Mutating a minibinder against a bacterial Mrr domain

The target, a bacterial type IV restriction endonuclease Mrr domain-containing protein, or possibly one domain of it: MPELNDWDVPYSVIQFFCRALGGHDKVDSYNRIKDILFIITLKNGKVIKVLLVNEYALGLAAVLRARKEFHEAEYIVTGGNWNGYTPEAKDYGTKNSIGIFNVGEFFGALNWTDPKKYYKKNKHGDPVYSYKSA

The starting binder, 73 residues long: QTLTEISQGMTSDEQFEFVVDMMSYLMMFYMEVMGDEDDDSGYTEEEKASAMKIVMAVYRAIMEAERYVMRNQ

The site includes the target's N-terminal residues, a helix running from Y11 through R19, and loops carrying N54, G79 to W82, and K120 to K123. The binder faces it mainly with its second and third helices. All structures and effects here are computed: plausible, but not checked by experiment. Mutations always refer to the binder, and each mutant is made from and compared with the running best, initially the starting design.

1. What does Y30F do? Prediction: It is strongly deleterious. Binder Y30, in helix 2, rests against target N81 and W82, and the mutant cannot be placed on the target with confidence. Phenylalanine keeps the ring, which suggests the hydroxyl matters, although the contacts show no hydrogen bond to explain why.

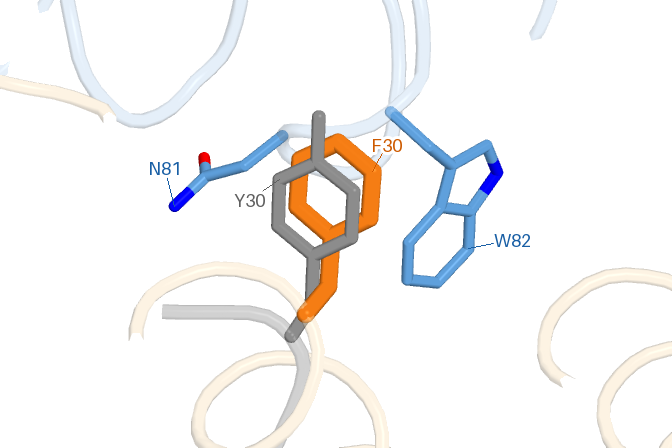
Y30F beside target N81 and W82, with the old side chain gray, the new one orange and target residues blue. Here and below, any dashes link polar atoms that lie close in one sampled model; the text counts only contacts that most of the models share.

2. How does S24E+Q73I fare? Prediction: The pair is expected to hurt badly. Binder S24 in helix 2 hydrogen-bonds to target R19, and the terminal Q73 lies against target M1. No reliable complex emerges afterward. Glutamate might suit an arginine's charge yet be too long here, but either mutation could be responsible.

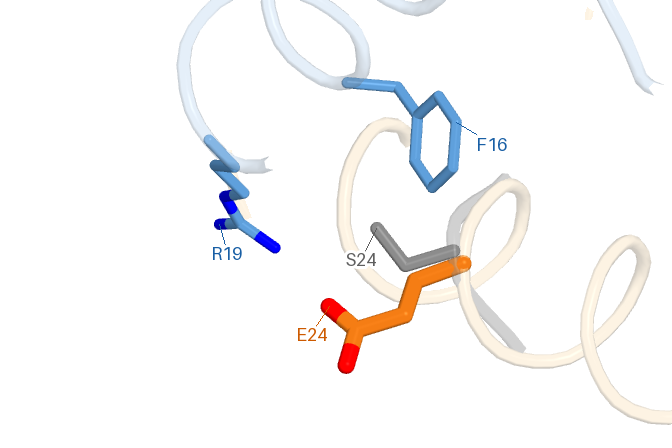
S24E near target F16 and R19.

3. What about D21N+E66K? Prediction: Strongly deleterious, with no dependable binding position. Binder D21 forms a salt bridge with target R19, which neutral asparagine cannot do. Binder E66, in helix 3, sits against target P10 and Y11 and hydrogen-bonds to the backbone of Y11 and S12 and to the S12 side chain. An acid suits the exposed amides at the start of a helix, whereas lysine probably does not.

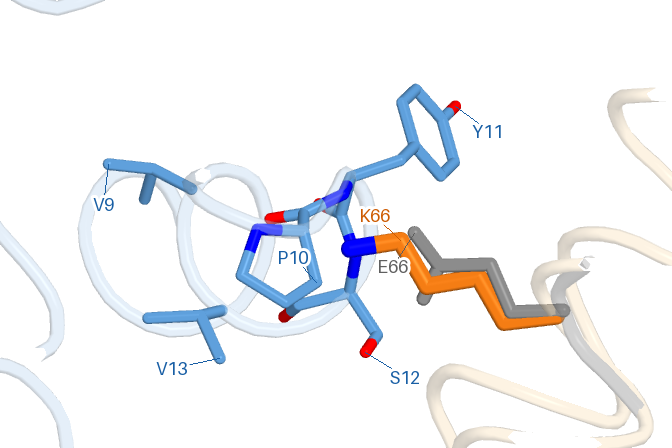
E66K with target residues V9 through V13.

4. What follows from E37Y+Y59D? Prediction: This should hurt a great deal, and the binder's placement becomes uncertain. Its loop residue E37 only grazes target N122 and V128, while Y59 in helix 3 hydrogen-bonds to target N54 and leans on W82. Swapping that ring for a short acid seems the likelier problem, though the mutations are not separated.

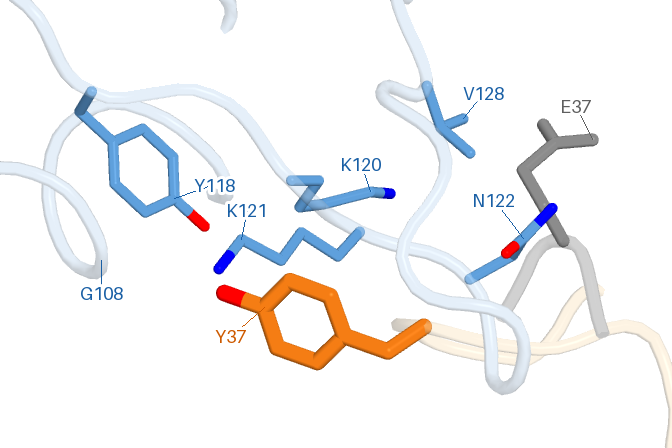
E37Y among target Y118, K120, K121, N122 and V128.

5. What is the effect of F16E+E17P? Prediction: It is highly deleterious, leaving no clear docking arrangement. Binder F16 covers target P2 and Y11, and binder E17 pairs with target R19. The mutant puts a charge at a hydrophobic contact, removes an acid and introduces proline into helix 2, any of which could be costly.

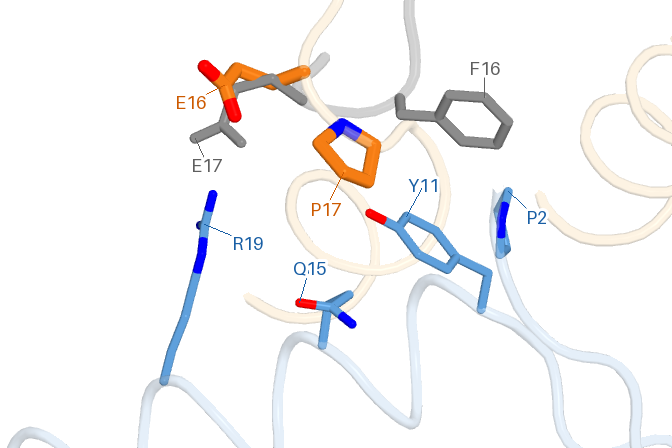
F16E+E17P facing target P2, Y11, Q15 and R19.

6. How does E66D compare? Prediction: The shorter acid is expected to hurt. Aspartate keeps the packing on target P10 and Y11 and the hydrogen bonds to Y11 and S12, so the contacts do not explain the loss. Perhaps glutamate's extra carbon allows better geometry.

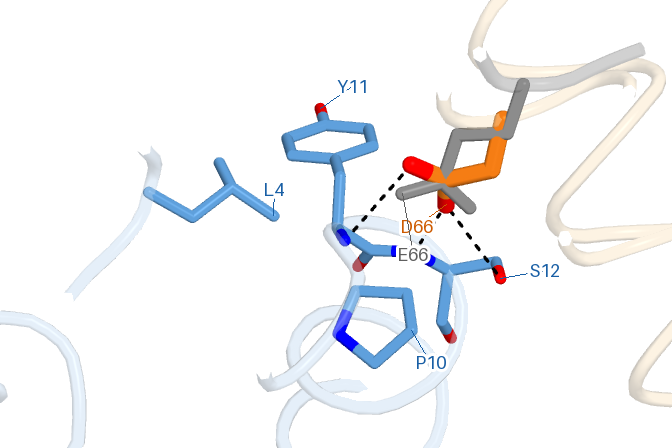
E66D beside target L4, P10, Y11 and S12.

7. And E66R? Prediction: Arginine is strongly deleterious. Where glutamate caps the target helix at Y11 and S12, the mutant finds no convincing fit. Arginine is bulky, positive and a hydrogen-bond donor, likely a poor match for amides that need an acceptor.

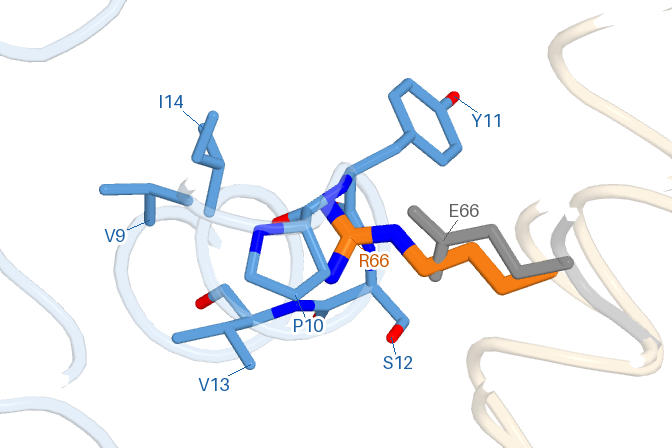
E66R with target residues V9 through I14.

8. What happens with E17K+L26F? Prediction: Together they should hurt severely, and the modelled complex is unreliable. In helix 2, binder E17 makes a salt bridge with target R19, and L26 touches target W82. Lysine may repel the arginine, and phenylalanine may crowd the tryptophan. Their shares are unknown.

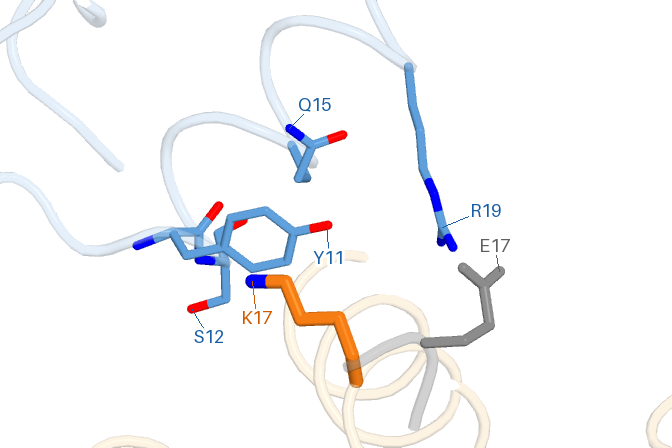
E17K near target Y11, S12, Q15 and R19.

9. What does D21P do? Prediction: The effect is large and deleterious, with no trustworthy position for the binder. Proline cannot replace the aspartate's salt bridge to target R19, and it lacks the backbone amide hydrogen that helix 2 uses. Both charge and shape may suffer.

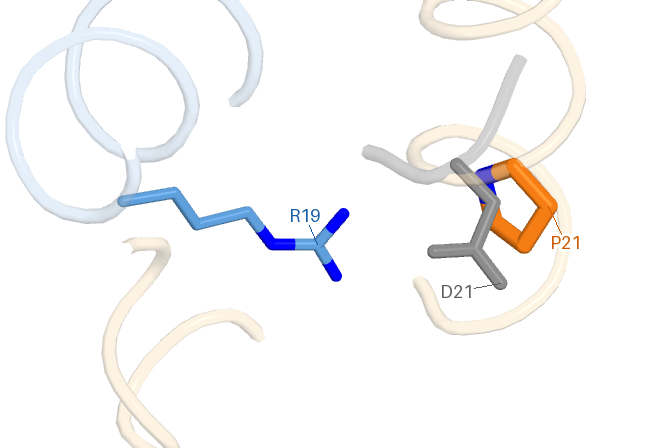
D21P opposite target R19.

10. How does E37G+D38E fare? Prediction: The pair is beneficial and becomes the running best. Both binder loop residues previously only brushed the target. G37 now makes a backbone-to-backbone hydrogen bond with target N122, while E38 lightly touches K121 as well as N122 and K123. Binder M23 also gains contact with target V13. Glycine's flexibility may let the loops meet, but neither mutation is tested alone.

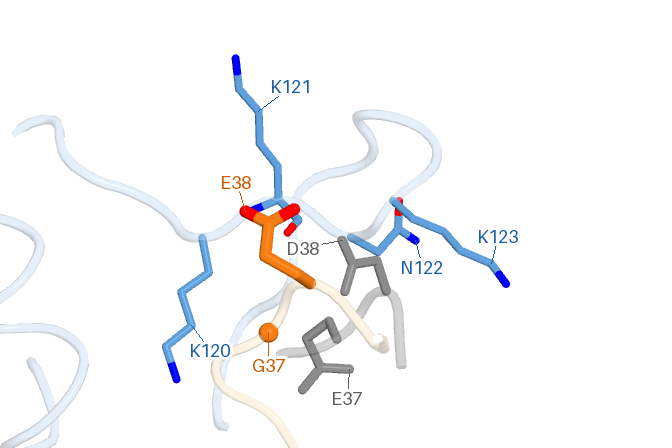
E37G+D38E alongside target K120 through K123.

11. What about M27Q? Prediction: It is expected to help greatly, and joins G37 and E38 in the running best. In helix 2, methionine lies against target F16, G80, N81 and W82, with a hydrogen bond from its backbone to N81. Glutamine retains that bond and the packing on F16 and W82, and adds hydrogen bonds to the backbone of G79 and N81 and to the N81 side chain. Its amide apparently satisfies polar groups that methionine could only cover.

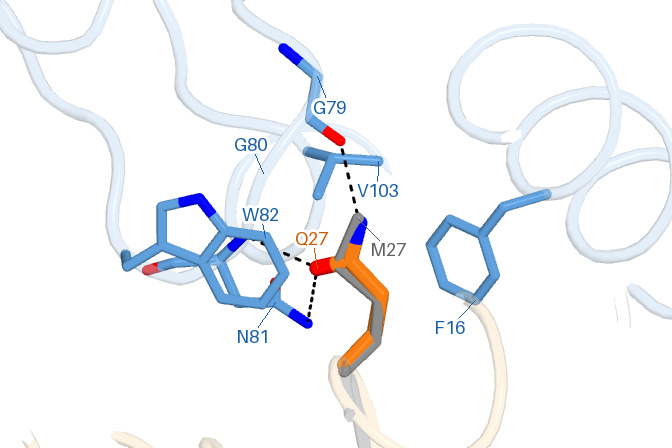
M27Q among target F16, G79, G80, N81, W82 and V103.

12. What follows from D39G? Prediction: This mutation is deleterious. Binder D39, in the loop, has no lasting target contact, and glycine merely skims target K123, so contacts offer little explanation. The cause might be a floppier loop or less negative charge near the target's lysines.

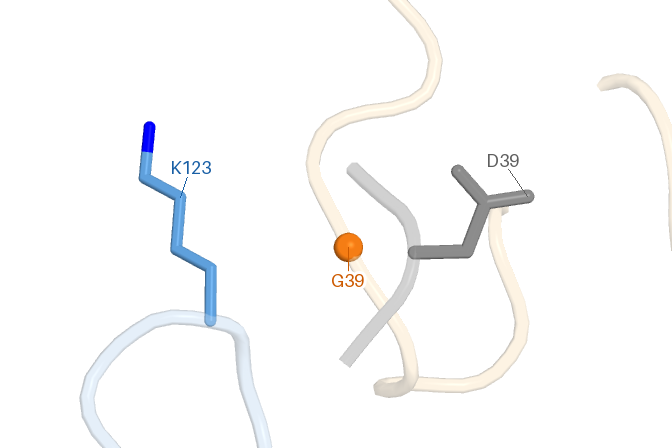
D39G near target K123.

13. What is the effect of S24Q+Q27R? Prediction: Expect it to hurt heavily, as the binder no longer docks with confidence. In the running best, binder S24 rests on target F16, and Q27 bonds to target G79 and N81. Both replacements are larger, and arginine lacks glutamine's side-chain acceptor, so crowding or lost bonds could be responsible.

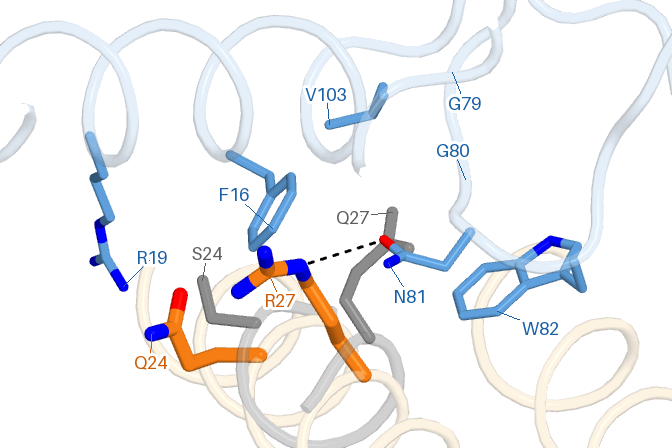
S24Q+Q27R with target F16, R19, G79 through W82, and V103.

14. How does E66S compare? Prediction: Serine is strongly deleterious, and the binding arrangement is left unresolved. It can form hydrogen bonds, but is probably too short, and lacks the charge, to replace glutamate at target Y11 and S12.

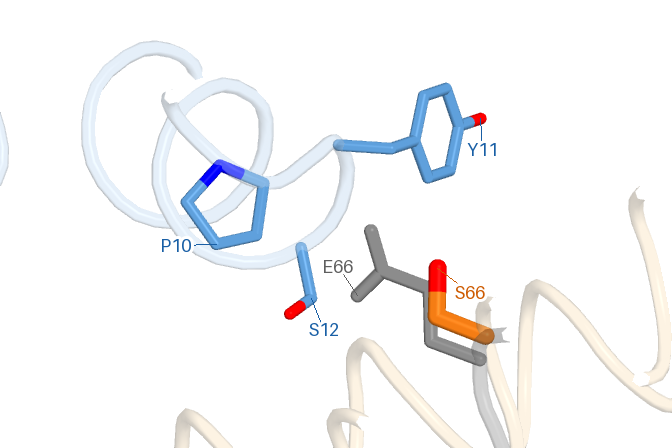
E66S facing target P10, Y11 and S12.

15. What happens with E38D+E66D? Prediction: Shortening both acids should hurt substantially. Binder E38 by now packs against target K121 and N122 and shares a backbone hydrogen bond with K121, whereas D38 only grazes K121 and K123. D66 keeps its contacts, but the binder shifts, losing M23's contact with target V13 and the bond from Q27's backbone to target N81. E66D was already unfavorable alone on the starting design, so the loop change need not account for everything.

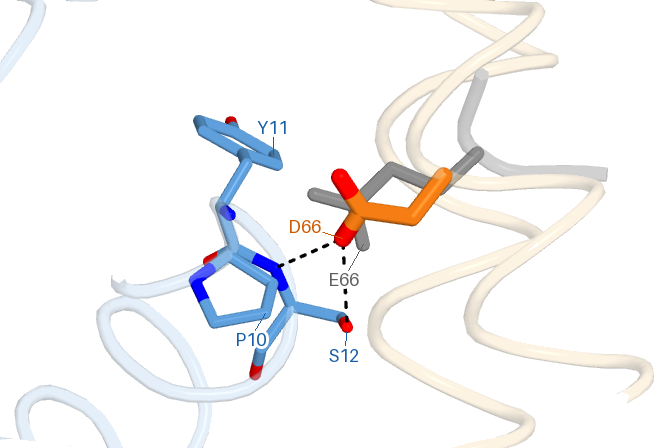
E66D next to target P10, Y11 and S12.

16. And F16D+E66Q? Prediction: Highly deleterious, with no credible complex. Binder F16 gives up the ring that covers target P2 and Y11. Glutamine at 66 keeps glutamate's length but loses its charge at the start of the target helix. Either change could explain the result.

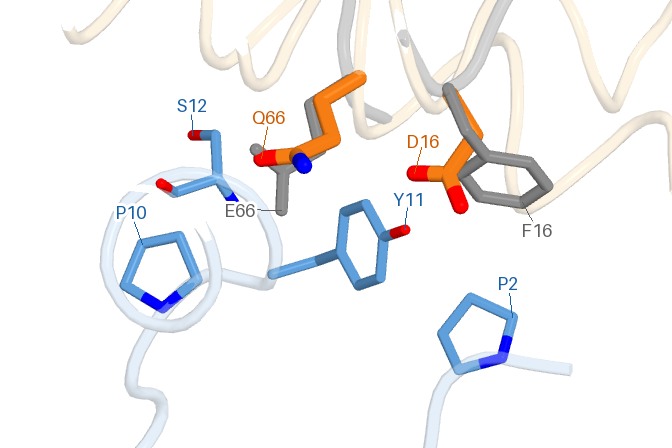
F16D+E66Q with target P2, P10, Y11 and S12.

17. What does D36T do? Prediction: It is neutral, and the running best keeps D36. Both side chains make only glancing contact with target K120, suggesting that this binder loop position depends little on its charge.

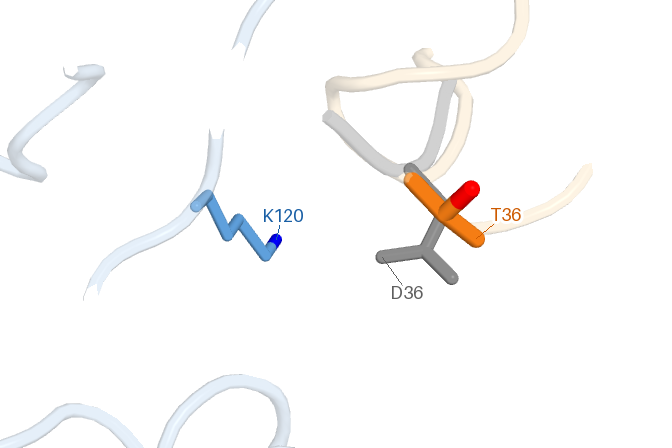
D36T near target K120.

18. How does D21S+Y59M fare? Prediction: The combination is expected to hurt considerably. Binder S21 loses the salt bridge to target R19, and M59 still touches target W82 but drops the hydrogen bond to N54. Binder M56 gains contact with target Y56, while Q27's backbone bond to target N81 disappears. The new packing seemingly cannot make up for the lost polar contacts.

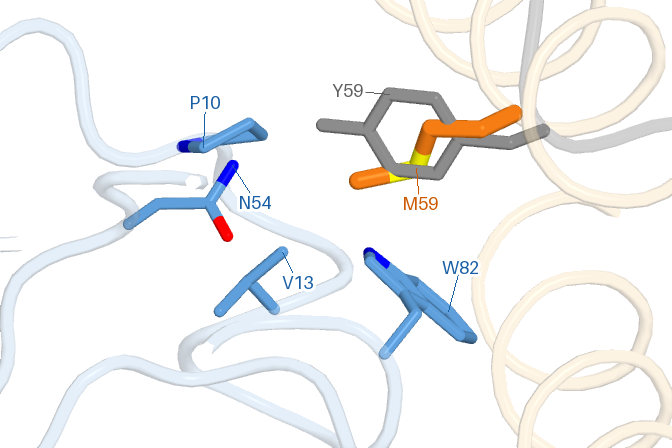
Y59M among target P10, V13, N54 and W82.

19. What about E66K alone? Prediction: It is strongly deleterious, and the binder cannot be reliably positioned. Lysine offers no acceptor to replace glutamate's bonds to target Y11 and S12. This suggests E66K could have been enough to sink mutant 3 without D21N.

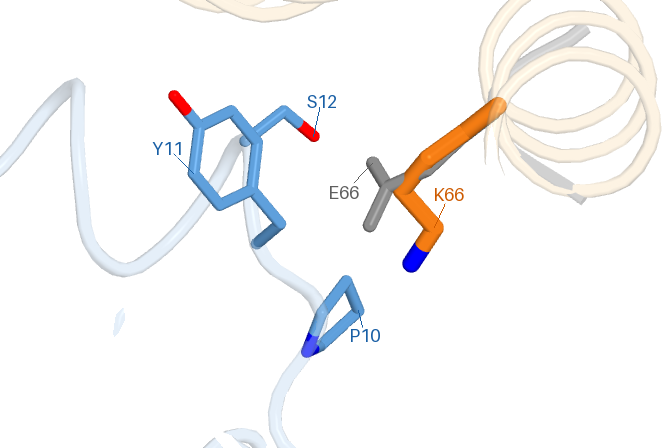
E66K beside target P10, Y11 and S12.

The best design overall is mutant 11, carrying M27Q+E37G+D38E. It is predicted to be far better than the start, with a confidently modelled interface.

Its sequence: QTLTEISQGMTSDEQFEFVVDMMSYLQMFYMEVMGDGEDDSGYTEEEKASAMKIVMAVYRAIMEAERYVMRNQ

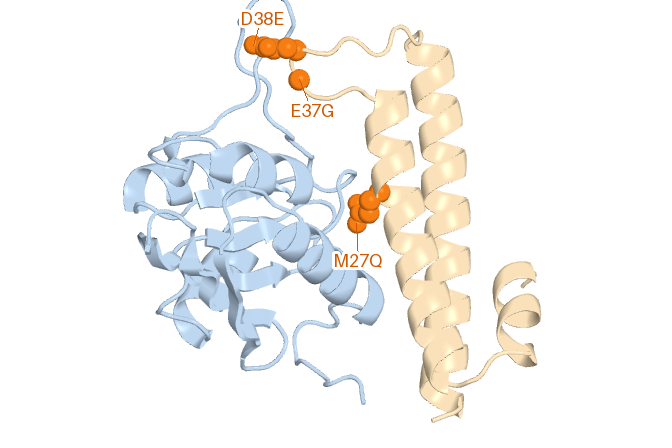
The final complex, with the target pale blue, the binder pale orange and the mutated side chains as orange spheres.

So what does this target want? The predictions favor glutamate at binder position 66 to cap the helix at target Y11 and S12. Aspartate is a poorer substitute, and serine, lysine and arginine are much poorer. At binder position 27 they favor glutamine, which both packs on target F16 and W82 and hydrogen-bonds to G79 and N81.

Target W82 is surrounded by binder M23, L26, Y30, M52, V55 and Y59, a largely hydrophobic set in which Y30 appears to need its hydroxyl. The models also favor keeping binder Y59 for target N54, binder F16 for target P2 and Y11, and the acids E17 and D21 for target R19, though that evidence comes mostly from paired mutations.

In the binder loop, the favored arrangement is G37 with E38, retaining D39, while D40 forms a salt bridge with target K123 and position 36 tolerates threonine. The predictions argue against prolines in helix 2, positive charges in place of the interface acids, acids in place of the aromatic rings, and, more tentatively, larger side chains at binder position 24.